# Side-chain replacements in a nanobody against a MarR family regulator

The target was a DNA-binding MarR family transcriptional regulator from Alphaproteobacteria: MAARKISALYDAALAPVGISVAQFAVLRTIEHRQPISLTDLAGRLDLDRSTMGRNVRVIEKIGLVATTKGDDQREAAVSLTDKGAALLARAIPLWESCQKDIESRLGPDRVAMIGELLPLL

The starting nanobody: QVQLVESGGGLVQAGGSLRLSCAASGSISSINYMGWYRQAPGKERELVAAIFLGTGYTYYADSVKGRFTISRDNAKNTVYLQMNSLKPEDTAVYYCAARLYGSTGYYWGQGTQVTVSS

Predicted starting complex, target first:
Amino acid sequence: MAARKISALYDAALAPVGISVAQFAVLRTIEHRQPISLTDLAGRLDLDRSTMGRNVRVIEKIGLVATTKGDDQREAAVSLTDKGAALLARAIPLWESCQKDIESRLGPDRVAMIGELLPLL
Amino acid sequence: QVQLVESGGGLVQAGGSLRLSCAASGSISSINYMGWYRQAPGKERELVAAIFLGTGYTYYADSVKGRFTISRDNAKNTVYLQMNSLKPEDTAVYYCAARLYGSTGYYWGQGTQVTVSS
Repeated sequence: MAARKISALYDAALAPVGISVAQFAVLRTIEHRQPISLTDLAGRLDLDRSTMGRNVRVIEKIGLVATTKGDDQREAAVSLTDKGAALLARAIPLWESCQKDIESRLGPDRVAMIGELLPLL
Repeated sequence: QVQLVESGGGLVQAGGSLRLSCAASGSISSINYMGWYRQAPGKERELVAAIFLGTGYTYYADSVKGRFTISRDNAKNTVYLQMNSLKPEDTAVYYCAARLYGSTGYYWGQGTQVTVSS
């Protein structure tokens, strides 16, 4: 219940850039780890491979990521596009402002506990 | 089709500086991403800094923010990594990578060793 209410606050804060907090978490993980396989991405976000594949396809369809499919590498890997990097640059301060607002309401100890849950949403 | 050659690595004392270069050659007209990665023994390769050439957006890992700067010389198709205030934990093989617009893969250099002594 609290995690759903917190996710709604982040989703509202991210509305100007048109992504959910779940999509933001995916994009941030790709930013840090690109090129990253779907298997590794799923593991880092604690999702099964098929769910991660569907999430990535949605983000790819709107142009924020690209899948590198070199047959010589034998694995699909995900990277940010220029559009995805530009969107993240706009999204990060919105997310951070929301984070600070939540910290001021709950105190740092409660936010630390919730922060451990956000990559899972 | 694209070749990347890193240079500028070496041994340096903590607090020192190095400048890495990555020269691109071959079919380079469509490079739209270049990045520096590093790998220490027994560790995963990690992205250190990157530049998205279409937007000019730069990325830095938290561990190097404020100390490392990525830049590009468009005339020479060369990307640099200026590494200041080096720490022993920066010791690694540093790899340059590039991605072409419309390409499905990354091109990698062979790496250059950076060793930071205490």

Residues are numbered sequentially along each chain, without antibody conventions. The site on the target comprised helical residues (Glu31, His32, and Asp82 to Ile92), strand residues (Ala66, Thr67, Ser79, Leu80) and loops bearing Gln34, Pro35, Thr68 and Lys69. All structures were computer models, and binding effects were predicted from them, not measured. Each mutant was made from and compared with the template, the best design up to that point.

## Gln32, Met33 and Phe99

The first mutant carried glutamine in place of Asn32, methionine in place of Tyr33 and phenylalanine in place of Arg99. Asn32 and Tyr33 had grazed the target's Asp82 and Gln34, while Arg99 had hydrogen-bonded to its Leu80 backbone.

The predicted change in binding was a large decrease. No reliable complex emerged. Phenylalanine cannot donate arginine's hydrogen bond, which may have contributed.

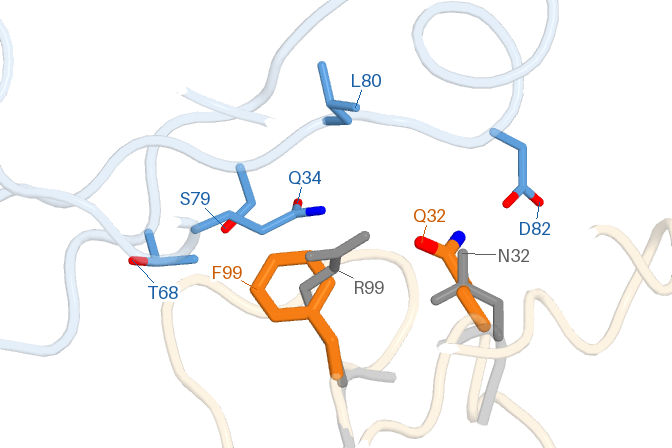
Phe99 and Gln32, laid onto the template's pose near the target's Leu80 and Asp82, with old side chains gray, new ones orange and target residues blue. These views use one predicted model apiece and draw its polar contacts as dashes; the text follows the consensus of the predictions, so the two can differ.

## Trp33 and His106

Tryptophan was put in place of Tyr33, and histidine in place of Tyr106, which had lain against the target's Pro35 and Ser79 and hydrogen-bonded to the serine.

The computed outlook was strongly negative, and the binder's position was uncertain. Histidine may have been too short to serve both partners.

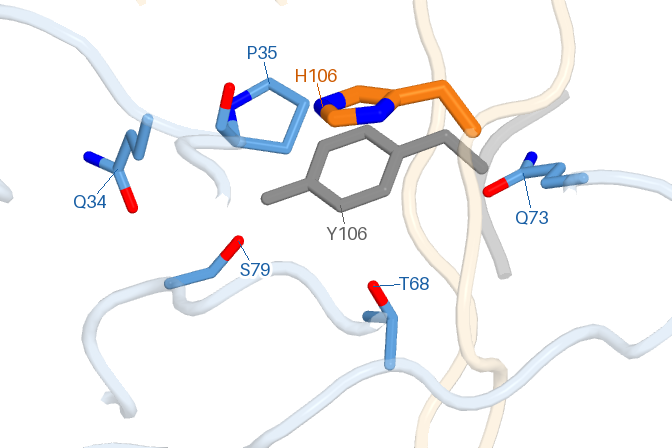
His106, overlaid on the template's pose beside the target's Pro35 and Ser79.

## Arg59 and Thr105

Arginine stood in place of Tyr59, and threonine in place of Gly105. The tyrosine had rested on the target's Glu31 and His32, hydrogen-bonding to the latter, and the glycine had brushed its Thr68.

This mutant was predicted to grip far less firmly and had no settled orientation. A flexible cation was perhaps a poor substitute for the ring, even beside a glutamate.

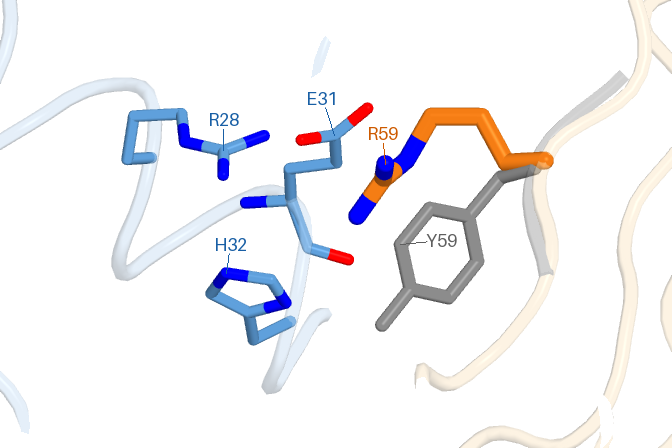
Arg59, overlaid on the template's pose near the target's Arg28, Glu31 and His32.

## Met33, Glu55 and Asn57

Methionine in place of Tyr33 was combined with glutamate in place of Thr55 and asparagine in place of Tyr57. Thr55 had touched the target's Asp82, while Tyr57 had covered its Ala85 and Ala89 and hydrogen-bonded to Glu31.

The result was a much looser predicted binder, with no dependable model of the complex. Repulsion from Asp82 and loss of cover over the alanines were both plausible causes.

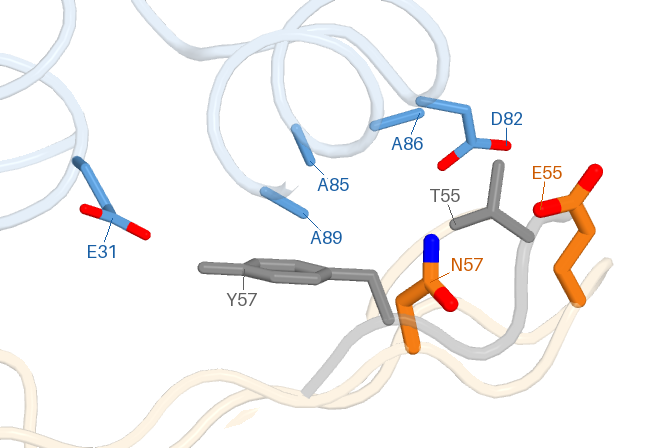
Asn57 and Glu55, overlaid on the template's pose near the target's Glu31, Asp82, Ala85 and Ala89.

## His52 and Phe106

Histidine went in place of Phe52, which had nestled against the target's Leu80 and Ala85. Phenylalanine went in place of Tyr106, the partner of its Pro35 and Ser79.

The pair seemed to hurt predicted binding badly, leaving the docking unresolved. Histidine offered less nonpolar surface and phenylalanine lacked the hydroxyl, so either could have been responsible.

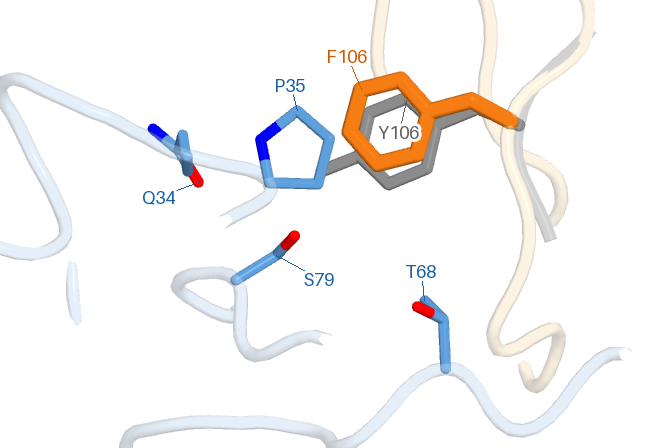
Phe106, overlaid on the template's pose beside the target's Pro35 and Ser79.

## Trp57, Ile59 and Leu106

This mutant had tryptophan in place of Tyr57, isoleucine in place of Tyr59 and leucine in place of Tyr106. The tyrosines had hydrogen-bonded to the target's Glu31, His32 and Ser79, respectively.

Computed binding fell steeply, and no convincing arrangement was found. Nonpolar bulk alone apparently could not stand in for these hydroxyl-bearing rings.

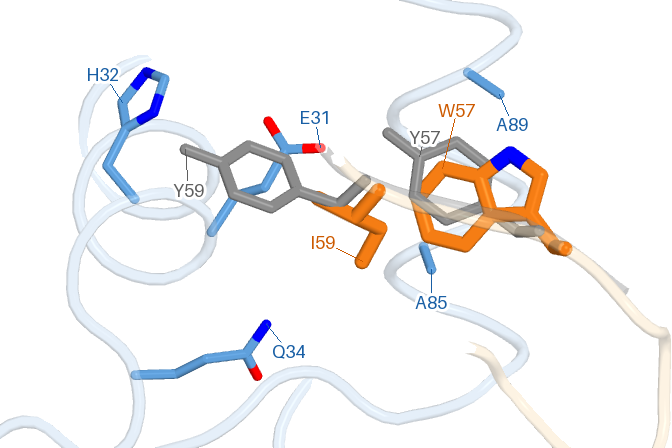
Trp57 and Ile59, overlaid on the template's pose near the target's Glu31, His32, Ala85 and Ala89.

## Trp52, Asp101 and Tyr105

The replacements were tryptophan in place of Phe52, aspartate in place of Tyr101 and tyrosine in place of Gly105. Phe52 had met the target's Leu80 and Ala85, Tyr101 had lacked a lasting partner, and Gly105 had skimmed its Thr68.

The predicted outlook was positive, and this mutant became the template. Trp52 kept the old contacts, reached the target's Gln34 and Asp82, and hydrogen-bonded to its Leu80 backbone. Elsewhere, the binder's Tyr33 gained a hydrogen bond to Gln34, and its Thr104 settled on the target's Ala66 and Thr67. Neither Asp101 nor Tyr105 made a persistent contact, so the indole, with its broader face and NH donor, was the likeliest contributor, though it was not tested alone.

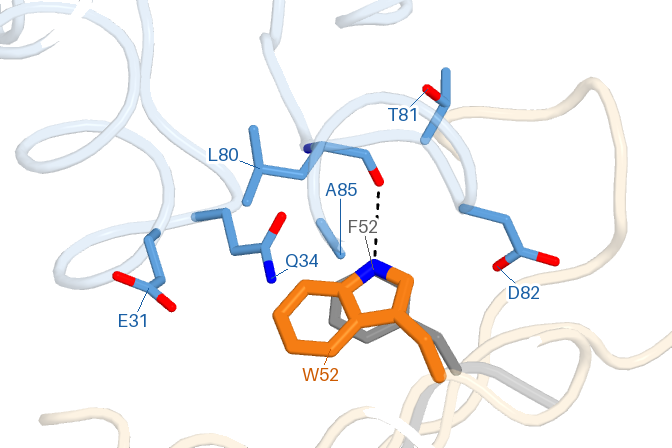
Trp52 among the target's Gln34, Leu80, Asp82 and Ala85.

## Gln32, Leu55 and Phe106

Glutamine was set in place of Asn32, leucine in place of Thr55 and phenylalanine in place of Tyr106. Asn32 and Thr55 had only grazed the target's Asp82, Thr55 also its Ala86, whereas Tyr106 still hydrogen-bonded to its Ser79.

The modelled grip was far weaker, with no trustworthy placement. The missing hydroxyl was again a suspect.

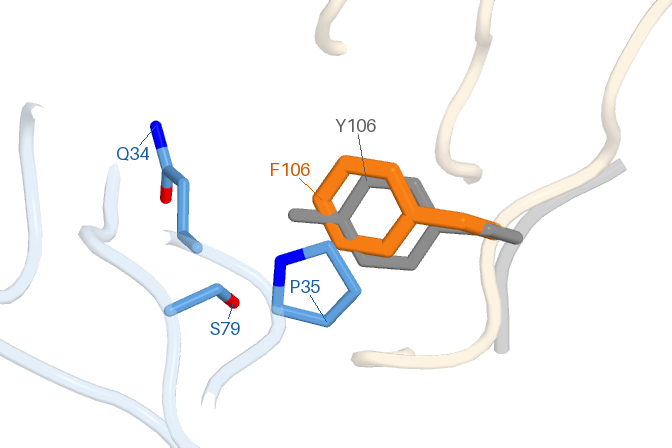
Phe106 with the target's Gln34, Pro35 and Ser79.

## Ser32, Pro57 and Phe106

Serine in place of Asn32, at the edge of the target's Asp82, accompanied proline in place of Tyr57 and phenylalanine in place of Tyr106. The tyrosines had hydrogen-bonded to the target's Glu31 and Ser79.

This was a far looser binder by prediction. Pro57 touched the target's Ala85 and Ala86, and Phe106 still lay on its Pro35 and Ser79, but both hydrogen bonds were gone. That loss probably outweighed a new bond from the binder's Thr55 to the Asp82 backbone.

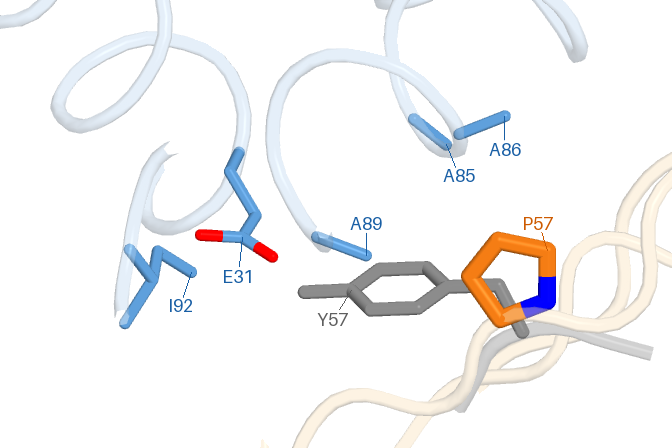
Pro57 near the target's Glu31, Ala85, Ala86 and Ala89.

## Ser32 and Phe33

Serine in place of the peripheral Asn32 was paired with phenylalanine in place of Tyr33, which now leaned on the target's Gln34 and hydrogen-bonded to it.

The pair seemed not to matter for predicted binding, and the template was retained. Ser32 remained marginal, and Phe33 scarcely reached Gln34, suggesting that this particular hydrogen bond was dispensable.

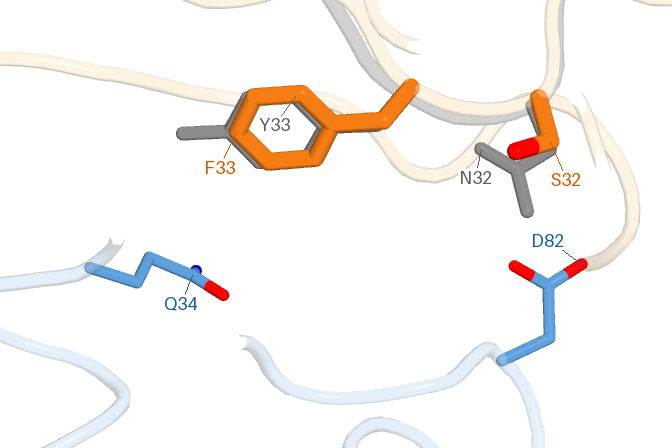
Phe33 and Ser32 beside the target's Gln34 and Asp82.

## Lys32, Arg52 and Ala104

Lysine came in place of Asn32, arginine in place of Trp52 and alanine in place of Thr104. Trp52 had spanned the target's Gln34, Leu80, Asp82 and Ala85, and Thr104 had sat on its Ala66 and Thr67.

Predicted binding decreased sharply, and the complex was poorly defined. Positive charge near Asp82 apparently did not make up for the lost packing.

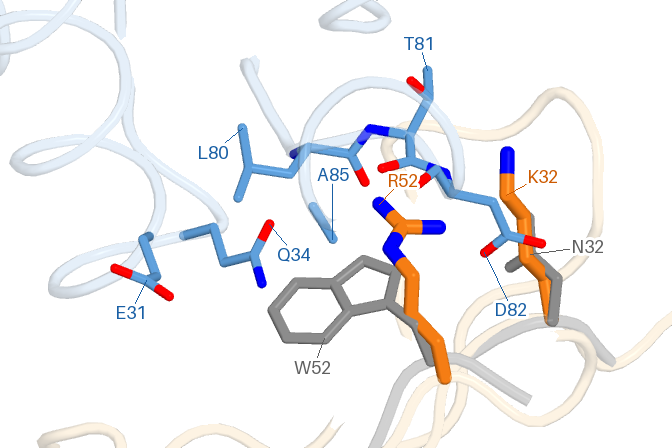
Arg52 and Lys32, overlaid on the template's pose near the target's Leu80, Asp82 and Ala85.

## Ser32 and Pro104

Serine in place of Asn32 returned, with proline in place of Thr104, the residue lying on the target's Ala66 and Thr67.

The computed outlook was favorable, and both replacements entered the template. Pro104 covered the target's Ala66, Thr67 and Thr68. The binder's Tyr105 now met Thr68 and hydrogen-bonded to the target's Lys69 backbone, while Trp52 lost touch with Gln34. Ser32 stayed peripheral, so proline probably mattered more, perhaps by stiffening CDR3 in a useful shape.

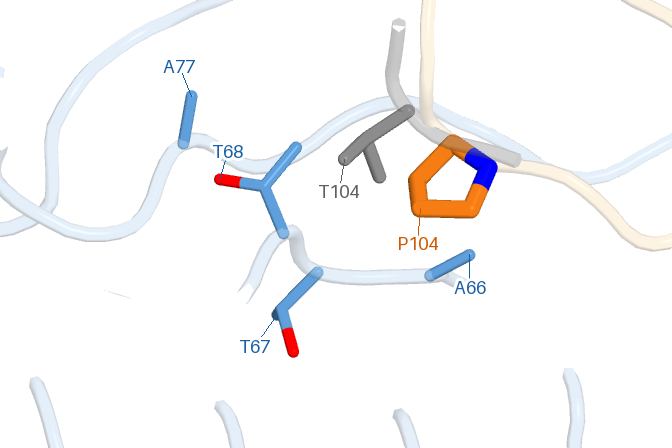
Pro104 with the target's Ala66, Thr67 and Thr68.

## Ala32 and Leu33

Alanine was tried in place of Ser32, which brushed the target's Asp82, and leucine in place of Tyr33, which hydrogen-bonded to its Gln34.

The mutant was expected to grip much less firmly and could not be placed reliably. Since phenylalanine had been tolerated at 33, loss of the ring was a likelier explanation than loss of the bond.

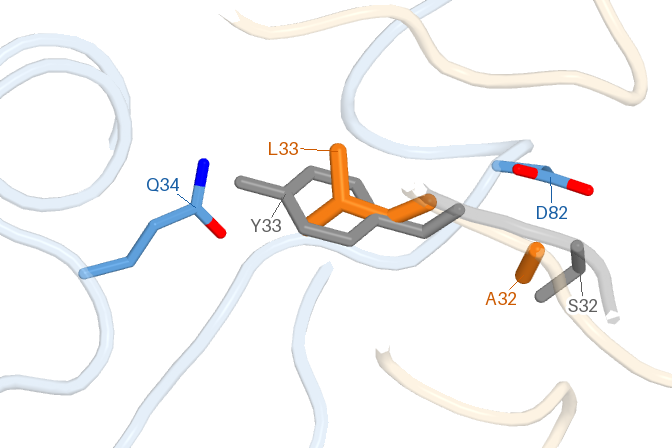
Leu33 and Ala32 with the target's Gln34 and Asp82.

## Trp33 and Phe106

Tryptophan in place of Tyr33 was joined by phenylalanine in place of Tyr106. The old residues had hydrogen-bonded to the target's Gln34 and Ser79.

The prediction was a far looser binder of uncertain orientation. An oversized ring at 33 or the absent hydroxyl at 106 could have accounted for it.

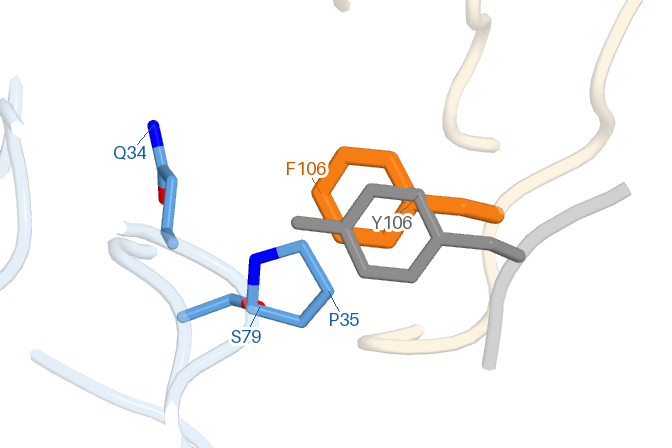
Phe106 beside the target's Pro35 and Ser79.

## Arg54 and Val55

Arginine was introduced in place of Gly54, which skirted the target's Asp82, and valine in place of Thr55, which had no stable contact in this template.

The replacements seemed to help predicted binding and were carried forward. Val55 rested on the target's Asp82 and Ala86, while Arg54 only grazed Asp82. The binder's Tyr57 gained packing on the target's Glu31, and its Arg99 added contact with Ser79 and a hydrogen bond to Gln34. Valine, shaped like threonine but nonpolar, plausibly suited the helix surface, although arginine's charge may also have helped.

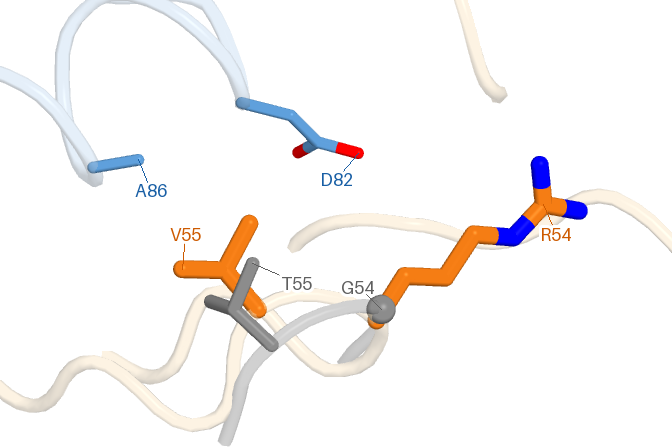
Val55 and Arg54 beside the target's Asp82 and Ala86.

## Ser33 and Leu104

Serine stood in place of Tyr33, a partner of the target's Gln34, and leucine in place of Pro104, which covered its Ala66 to Thr68.

The computed change was a large decrease, with no credible docking. Losing the aromatic ring, the proline's rigidity or both could have explained it.

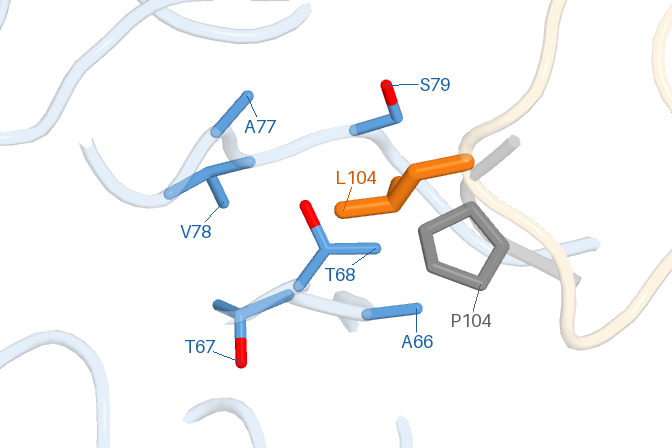
Leu104 near the target's Ala66, Thr67 and Thr68.

## What the target favored

The best design combined Ser32, Trp52, Arg54, Val55, Asp101, Pro104 and Tyr105, and was predicted to bind far better than the starting nanobody: QVQLVESGGGLVQAGGSLRLSCAASGSISSISYMGWYRQAPGKERELVAAIWLRVGYTYYADSVKGRFTISRDNAKNTVYLQMNSLKPEDTAVYYCAARLDGSPYYYWGQGTQVTVSS

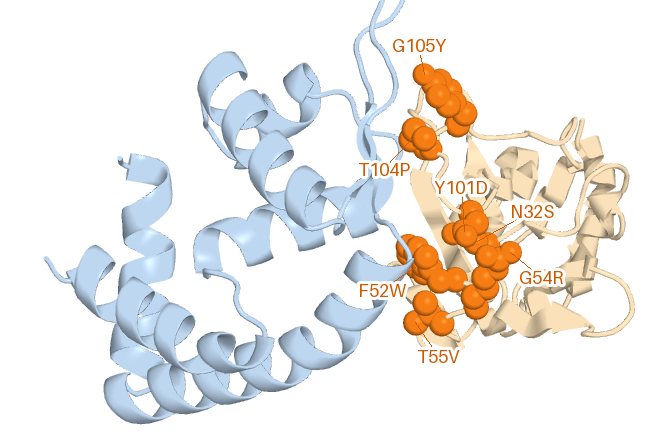
The final complex, with the target pale blue, the binder pale orange and side chains differing from the start as orange spheres.

The predictions favored aromatic side chains that both pack and hydrogen-bond: Trp52 at the target's Leu80, Tyr57 at Glu31 and the nearby alanines, Tyr59 at His32, Tyr105 at Thr68 and Lys69, and Tyr106 at Pro35 and Ser79. The binder's Arg99 bonded to the target's Gln34 and Leu80 backbone, and framework Tyr37, never varied, to the Gln34 backbone. Compact nonpolar residues suited binder positions 55 and 104, and position 33 accepted tyrosine or phenylalanine. The binder's Asp101 ended near the like-charged Asp82 of the target, so its presence was no evidence of benefit.

Because replacements always came in groups, individual effects remained inferences. With that caution, the predictions argued against removing the tyrosine hydroxyls at 57, 59 and 106, giving up the six-membered ring at 33, putting histidine or arginine at 52, and placing longer side chains at 32 or 55.